Substitutions in a nanobody directed at an HPt domain-containing protein

The starting design is a 113-residue nanobody (VHH) that sits against helices of its target, an HPt domain-containing protein. Every structure and binding outcome described here is computed, not measured.

Target sequence: MQHRPTPSEPLWAAACGEHLDPEVIASLVDLGGEDEPDLIVELIDLFFEDADVRILDLENAFKAHDWDQVVRVAHTLKGASGTIGAIRLSEACKAVEMEARDGGLTSESLDRAIESHLSAQFSLVCLRAQLTGLDGGHQQRTA

Starting design: DVQLVESGGGLVQPGGSLRLSCAASESILGRFVLAWYRQGPGEQRELVAVIDNSGRTIYADSVKGRFTISRDNAKNMVYLLMSNLRPEDTAVYYCNRPYQRPWGQGTQVTVSS

The predicted pose of the binder on its target:
């Protein structure tokens, strides 16, 4: 469904698509205000770094049948993805966490989490580009 | 551990073409968004192109229409085909997951005018 921006709505809102919650993203933008527009970019970059590691940890734990580790990693990724607004990824991680606790985790549920992660990553890359512009990457230096 | 190795850089004249390659482990290509970045002399590292597992792509405005990112899952490779190269494209090019560390060695592209 096409969303029509209001006069005060930022142009980046359309980049959220179905994988990012635009209200969560707006809250994160508001934390930085107009004076620190890079705060949300920093949060996105931290999420990228953490999430990729957690997906690899999930896969390795699944292969090792280390269900306690699957529960712990899925729980962490569920929280991190919810905080950044990656709602479909958060829901997929919740399912992996619950199924690992119940002894019913399937490769299909893990694959759904991996696919949700890829979709969230792509949406966040598009969002980040809208917030900062592609050609320079940043208005501030990266650390 | 994730490993990505860039290659294919070199010297090229303006208007020329070059294909960069990124060798990745199987655990990465089917699961992650992959990207090419570049860092010119005295500049910050910047995103050039992105590809996901379904083939969706995004490009920096400065390279649209000239560069093409692609993937070959059978060979575990991601490529950046660069056409109509300009002196401004001179940089070390890196392949990585978006905004992740550590960075590889990169591959130098020099476009001499």
């Amino acid at each position: 469904m096409q969303h029509r921006p209001t006069p005060s709505e930022p142009l980046w809102a359309a980049a959220c698509g179905e994988h990012l919650d635009p209200e969560v993203i707006a809250s994160l933008v508001d934390l930085g205000g107009e004076d620190e527009p890079d705060l949300i970019v920093e949060l996105i970059d931290l999420f990228f770094e953490d999430a990729d590691v957690r997906i690899l940890d999930l896969e390795n734990a699944f292969k090792a049948h280390d269900w306690d580790q699957v529960v712990r990693v899925a729980h962490t990724l569920k929280g991190a993805s919810g905080t950044i607004g990656a709602i479909r990824l958060s829901e997929a991680c919740k399912a992996v966490e619950m199924e690992a606790r119940d002894g019913g985790l399937t490769s299909e549920s893990l694959d759904r989490a991996i696919e949700s992660h890829l979709s969230a990553q792509f949406s966040l890359v598009c969002l980040r580009a809208q917030l900062t512009g592609l050609d320079g990457g940043h208005q501030q230096r990266t650390a | 551990d994730v490993q990505l190795v860039e290659s294919g850089g070199g010297l090229v004249q303006p208007g020329g073409s070059l294909r960069l390659s990124c060798a990745a482990s199987e655990s990465i290509l089917g699961r992650f968004v992959l990207a090419w970045y570049r860092q010119g002399p005295g500049e910050q590292r910047e995103l050039v192109a992105v590809i996901d597992n379904s083939g969706r792509t995004i490009y920096a405005d400065s390279v649209k229409g000239r560069f093409t990112i692609s993937r070959d899952n059978a060979k575990n490779m991601v490529y950046l085909l660069m056409s109509n190269l300009r002196p401004e494209d001179t940089a070390v090019y890196y392949c990585n997951r978006p905004y992740q560390r550590p960075w590889g060695q990169g591959t130098q592209v020099t476009v001499s005018s």

Residues are numbered sequentially along each chain, not by an antibody scheme. The binder's CDR2 gathers around target Phe122 and its neighbors Leu118, Val125 and Cys126. CDR3 lies against target Asp45, Phe48, Asp52, Val125 and Arg128, while CDR1 spans from target Glu59 to Gln121 and Phe122. Each design is made from and compared with the baseline, the best design up to that point.

1. Tyr99Lys replaces a CDR3 tyrosine that rests against target Asp45, Phe48 and Arg128 and hydrogen-bonds to the arginine. The predictions suggest that this leaves affinity much lower. No reliable binding pose emerges. Lysine probably cannot reproduce the ring's packing, and its charge may be repelled by target Arg128.

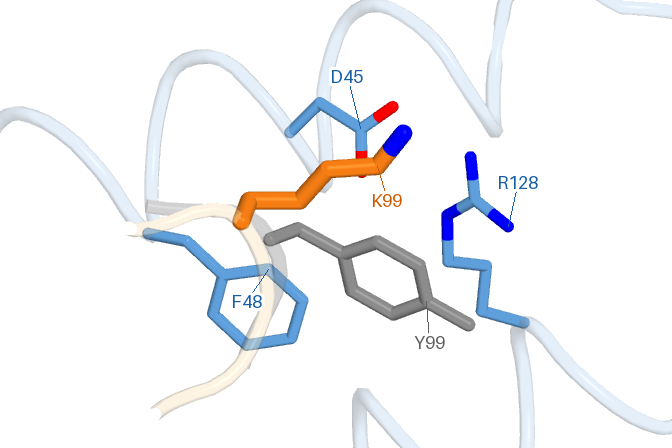
Tyr99Lys beside target Asp45, Phe48 and Arg128, with the old side chain gray, the new one orange and target residues blue. These views use one predicted model apiece and draw its polar contacts as dashes; a bond that most other predictions lack is treated as absent in the text.

2. Asp52Leu and Thr57Arg alter CDR2, where binder Asp52 lies against target Phe122 and Thr57 only grazes it. Engineered into the baseline, the pair is predicted to loosen binding greatly. The complex cannot be modelled with confidence, and the loss cannot be assigned to either substitution alone.

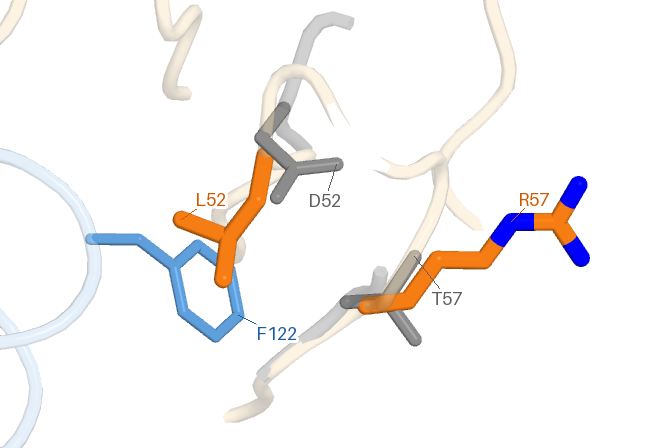
Asp52Leu and Thr57Arg near target Phe122, with the variant laid onto the baseline pose.

3. Tyr99Arg exchanges the ring that contacts target Asp45, Phe48 and Arg128 for a guanidinium group. Introducing it is expected to lower binding. The pose is uncertain. Although acidic target residues are nearby, a cation next to Arg128 seems a poor trade for aromatic packing and a hydrogen bond.

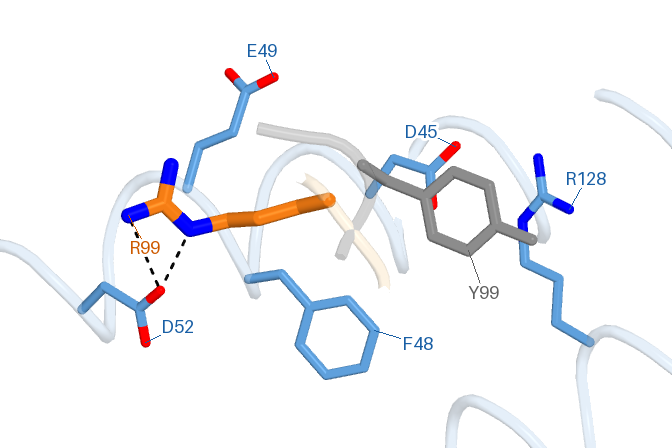
Tyr99Arg with target Asp45, Phe48, Glu49, Asp52 and Arg128.

4. Val50Trp enlarges a CDR2 residue that touches target Phe122 and Val125. Relative to the baseline, it makes the predicted interaction weaker. No dependable pose is found, perhaps because the indole is too bulky for the space against this helix.

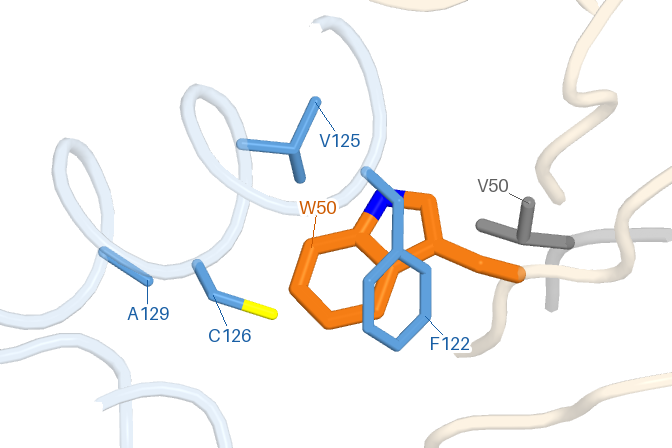
Val50Trp with target Phe122, Val125, Cys126 and Ala129.

5. Asp52Ala removes the binder carboxylate beside target Phe122. This binder is expected to bind less tightly than the baseline, and its placement is unresolved. Contact with a phenylalanine does not explain a preference for aspartate, which may instead help shape CDR2.

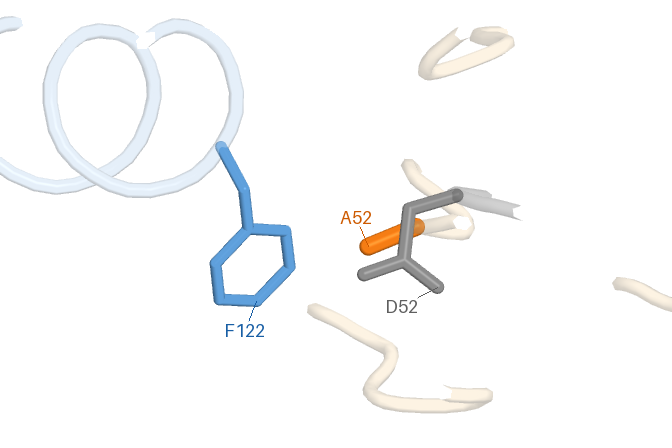
Asp52Ala beside target Phe122.

6. Arg31His changes a CDR1 arginine that contacts target Ile114 and forms a salt bridge with Glu59, close to the like-charged Lys63. Predicted affinity appears to stay about where it was, and the baseline is retained. Histidine touches and hydrogen-bonds to target Glu59, suggesting that a polar contact can stand in for the salt bridge.

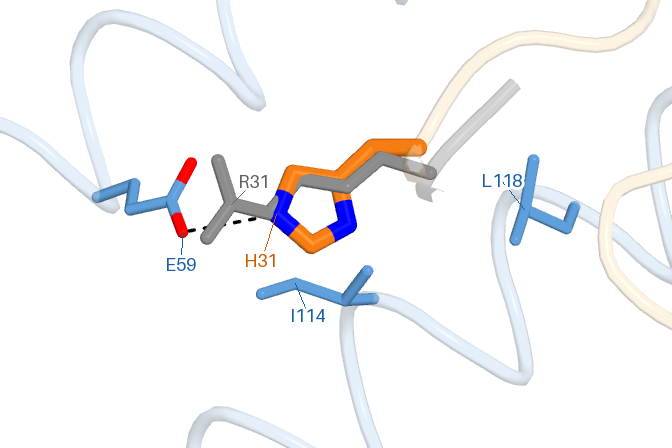
Arg31His with target Glu59, Ile114 and Leu118.

7. Asn53Tyr and Tyr99Asp replace the CDR2 asparagine lying on target Leu118 and the CDR3 tyrosine lying on Asp45, Phe48 and Arg128. Together they loosen computed binding, leaving no trustworthy pose. Loss of the ring at position 99 is a plausible cause, but the two effects are not separated.

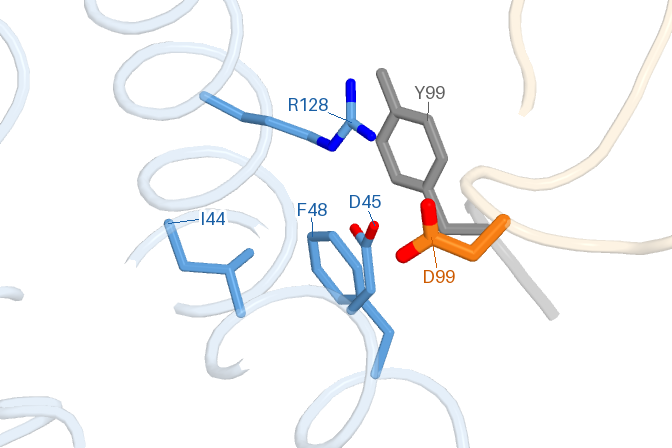
Tyr99Asp with target Ile44, Asp45, Phe48 and Arg128.

8. Val33Arg affects a CDR1 valine that fits against target Gln121 and Phe122, with a backbone hydrogen bond to Gln121. Introducing it is predicted to lower binding sharply. The binder no longer docks convincingly, probably because a long, charged side chain cannot fit where the backbone approaches the target so closely.

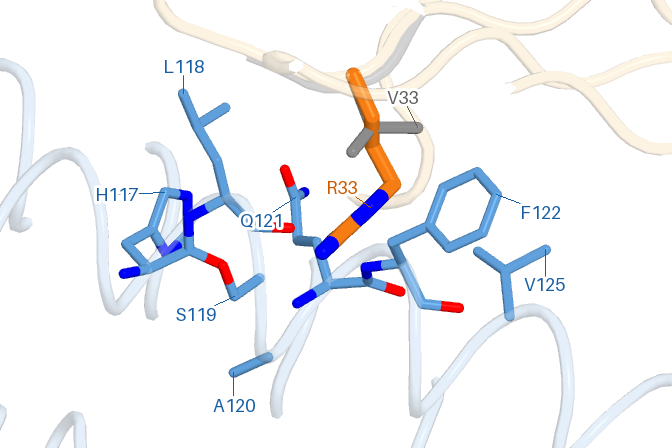
Val33Arg laid onto the baseline pose, near target Leu118, Gln121, Phe122 and Val125.

9. Asn53Ser shortens the residue on target Leu118, while Tyr99Phe removes the hydroxyl from the ring beside target Phe48 and Arg128. Relative to the baseline, the modelled interaction is weaker, with no well-defined pose. The tyrosine's hydrogen bond to Arg128 may matter, although the serine could equally be responsible.

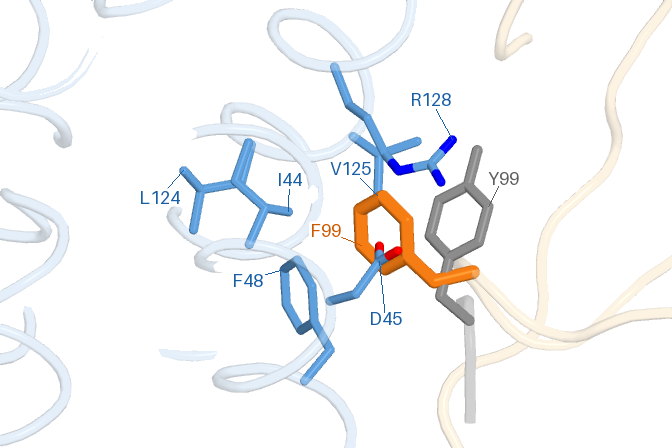
Tyr99Phe with target residues including Asp45, Phe48, Val125 and Arg128.

10. Asp52Thr puts a neutral, branched side chain in place of the binder aspartate on target Phe122. This design is predicted to bind far less tightly than the baseline. Its pose is unreliable. Polarity alone seems insufficient here, and the aspartate's particular shape or charge may be needed.

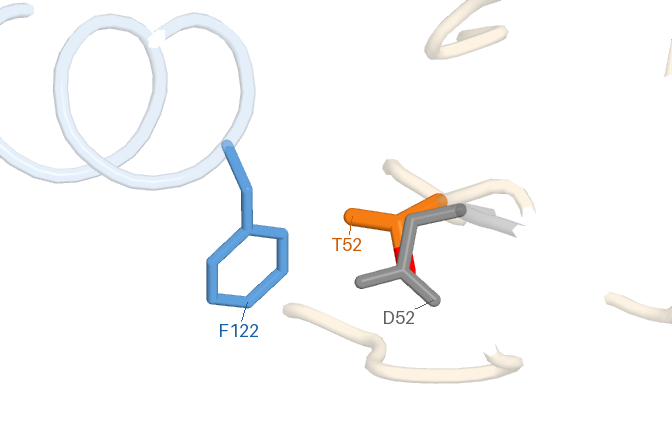
Asp52Thr beside target Phe122.

11. Arg31Thr shortens the CDR1 residue that touches target Ile114 and pairs with Glu59. Computed affinity appears lower, and no clear pose results. Threonine may be too short to donate a hydrogen bond to the glutamate as histidine does.

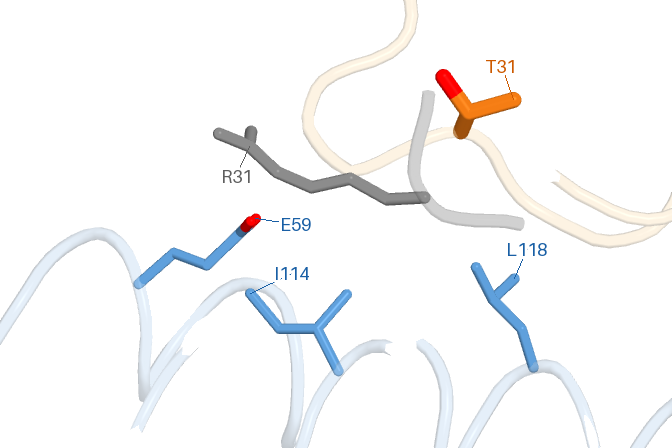
Arg31Thr with target Glu59, Ile114 and Leu118.

12. Gln100Lys replaces a CDR3 glutamine that touches target Asp52 and hydrogen-bonds to the backbone of Phe48. Engineered into the baseline, it is predicted to tighten binding greatly, and it is carried forward. The pose shifts, with lysine forming a salt bridge to target Asp52 and a hydrogen bond to the backbone of Glu49. A positive charge probably suits this acidic stretch of helix better than a neutral amide.

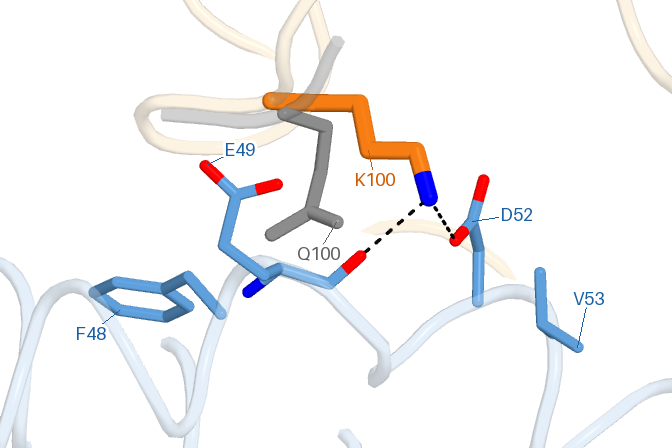
Gln100Lys with target Phe48, Glu49, Asp52 and Val53.

13. Leu29Tyr changes a CDR1 residue with no persistent target contact. Introducing it is expected to raise binding, and it joins Lys100 in the baseline. The tyrosine also makes no lasting contact, but the pose moves. Binder Arg31 gains a backbone hydrogen bond to target Gln121, and binder Phe32 gains packing against Ile55 and Leu56, while Lys100 loses its bond to Glu49. The benefit is presumably indirect, perhaps through the conformation of CDR1.

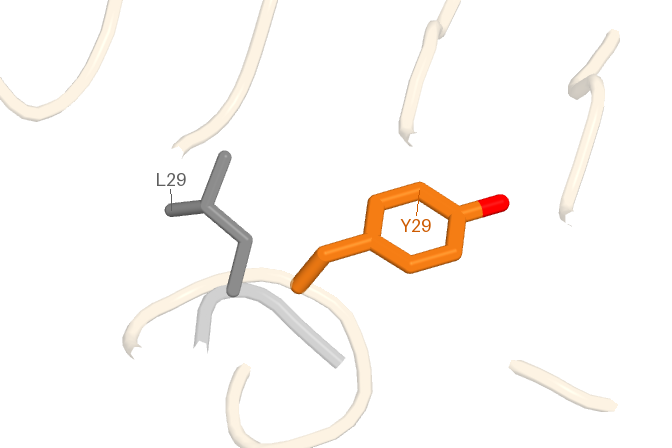
Leu29Tyr, with no target residue close enough to be drawn.

14. Val50Glu places an acid at the CDR2 position touching target Phe122 and Val125. Relative to the baseline, the predicted interaction is about equally strong, so valine stays. Glutamate keeps both contacts, possibly through its methylene groups, suggesting that size matters more here than polarity. Binder Tyr99 gains contact with target Val125, while CDR1 loses its packing against Glu59 and Ile55 and the Arg31 bond to Gln121.

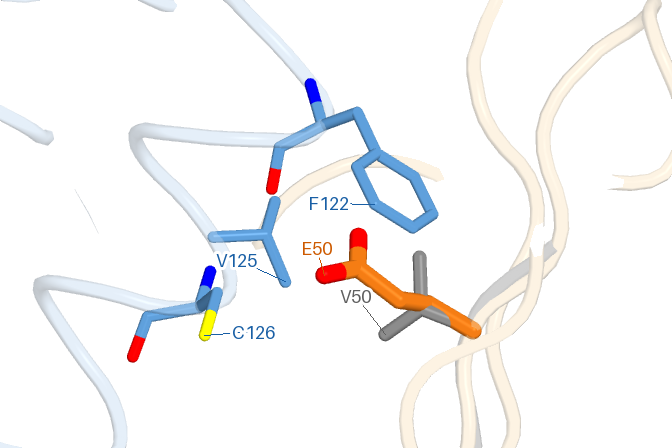
Val50Glu with target Phe122, Val125 and Cys126.

15. Asp52Phe swaps the binder aspartate on target Phe122 for an aromatic ring. This binder is expected to bind much less tightly than the baseline, and no credible pose is obtained. With small, polar and aromatic replacements all faring poorly, a structural role for the aspartate seems likely, though the contacts do not establish one.

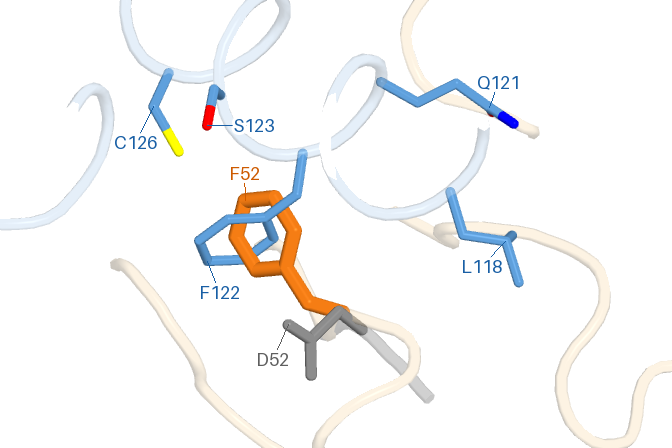
Asp52Phe laid onto the baseline pose, near target Leu118, Gln121, Phe122, Ser123 and Cys126.

16. Arg56Glu and Ile58Ala alter two CDR2 residues that contact target Phe122, with Ile58 now also touching Cys126. The predictions suggest that the pair leaves affinity higher, and both are carried forward. In a shifted pose, both new residues still meet Phe122, but Ala58 no longer reaches Cys126. CDR1 loses its packing against target Glu59 and Asp52 and the Arg31 bond to Gln121. These contacts do not explain the gain. Reduced bulk or the charge reversal may seat CDR2 better, but neither is tested alone.

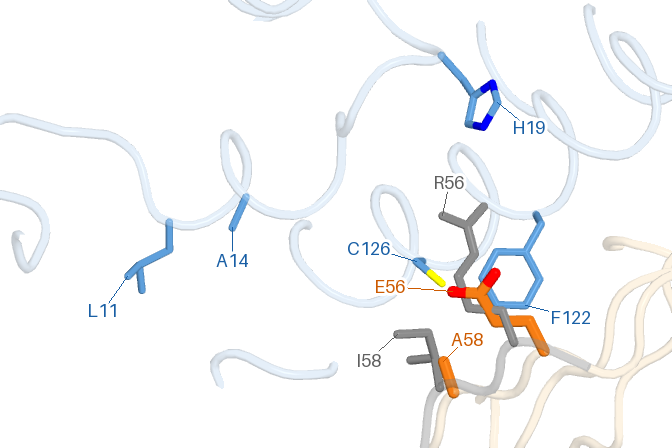
Ile58Ala and Arg56Glu with target Leu11, Ala14, His19, Phe122 and Cys126.

17. Arg31Phe replaces the CDR1 arginine, which now only brushes target Glu59 and Leu118. Engineered into the baseline, it loosens predicted binding greatly. The ring settles against target Leu56 and Glu59, and the pose changes. Phenylalanine cannot hydrogen-bond to the glutamate as arginine or histidine can, and its packing may draw the binder out of a better position.

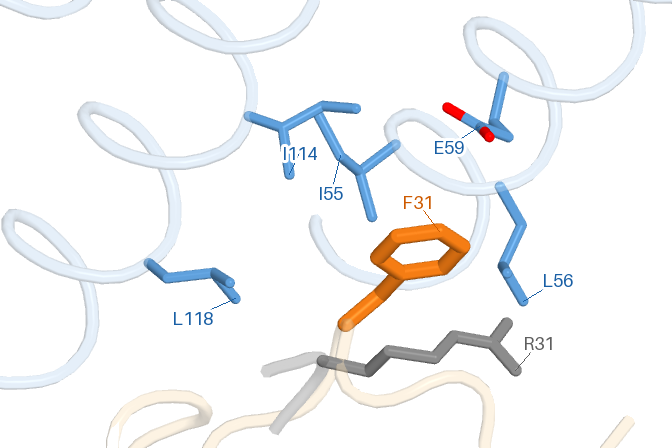
Arg31Phe with target Ile55, Leu56, Glu59, Ile114 and Leu118.

The best design overall is design 16, carrying Leu29Tyr, Arg56Glu, Ile58Ala and Gln100Lys. It is predicted to bind far better than the starting design, and its interface is modelled with confidence.

Final design: DVQLVESGGGLVQPGGSLRLSCAASESIYGRFVLAWYRQGPGEQRELVAVIDNSGETAYADSVKGRFTISRDNAKNMVYLLMSNLRPEDTAVYYCNRPYKRPWGQGTQVTVSS

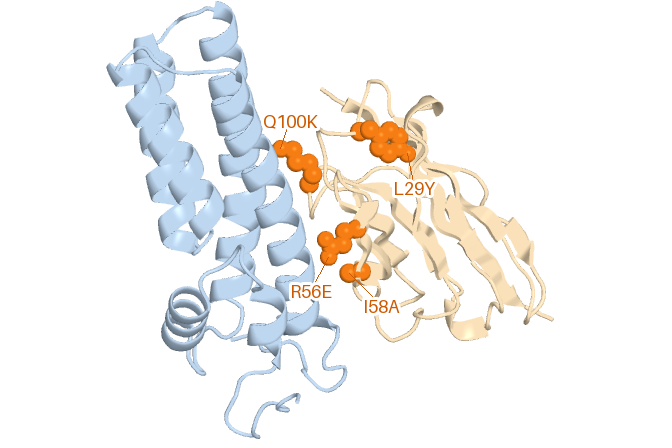
The whole final complex, with the target pale blue, the binder pale orange and side chains that differ from the start as orange spheres.

For this target, the predictions favor close coverage of the hydrophobic helix face formed by Leu118, Phe122 and Val125. Binder Val33, Val50, Asp52, Asn53, Glu56 and Ala58 supply it, and framework Leu47 extends it to target Ala129. Position 33 favors compact valine over arginine, position 50 accepts valine or glutamate but not tryptophan, and position 52 favors aspartate over every alternative tried. Glu56 and Ala58 are supported only as a pair.

In CDR3, the predictions favor keeping Pro98 against target Phe48 and Val125, tyrosine at 99 against Phe48 and Arg128, and positive charge near target Asp52. Binder Arg97 forms that salt bridge in the final model. Lysine at 100 gives the largest predicted gain, although it is not among the final model's persistent contacts. In CDR1, tyrosine at 29 appears to help indirectly, and position 31 favors a hydrogen-bond donor with reach, such as arginine or histidine. The changes to avoid are a charged residue at 99, large side chains at 33 or 50, threonine or phenylalanine at 31, and replacement of binder Asp52.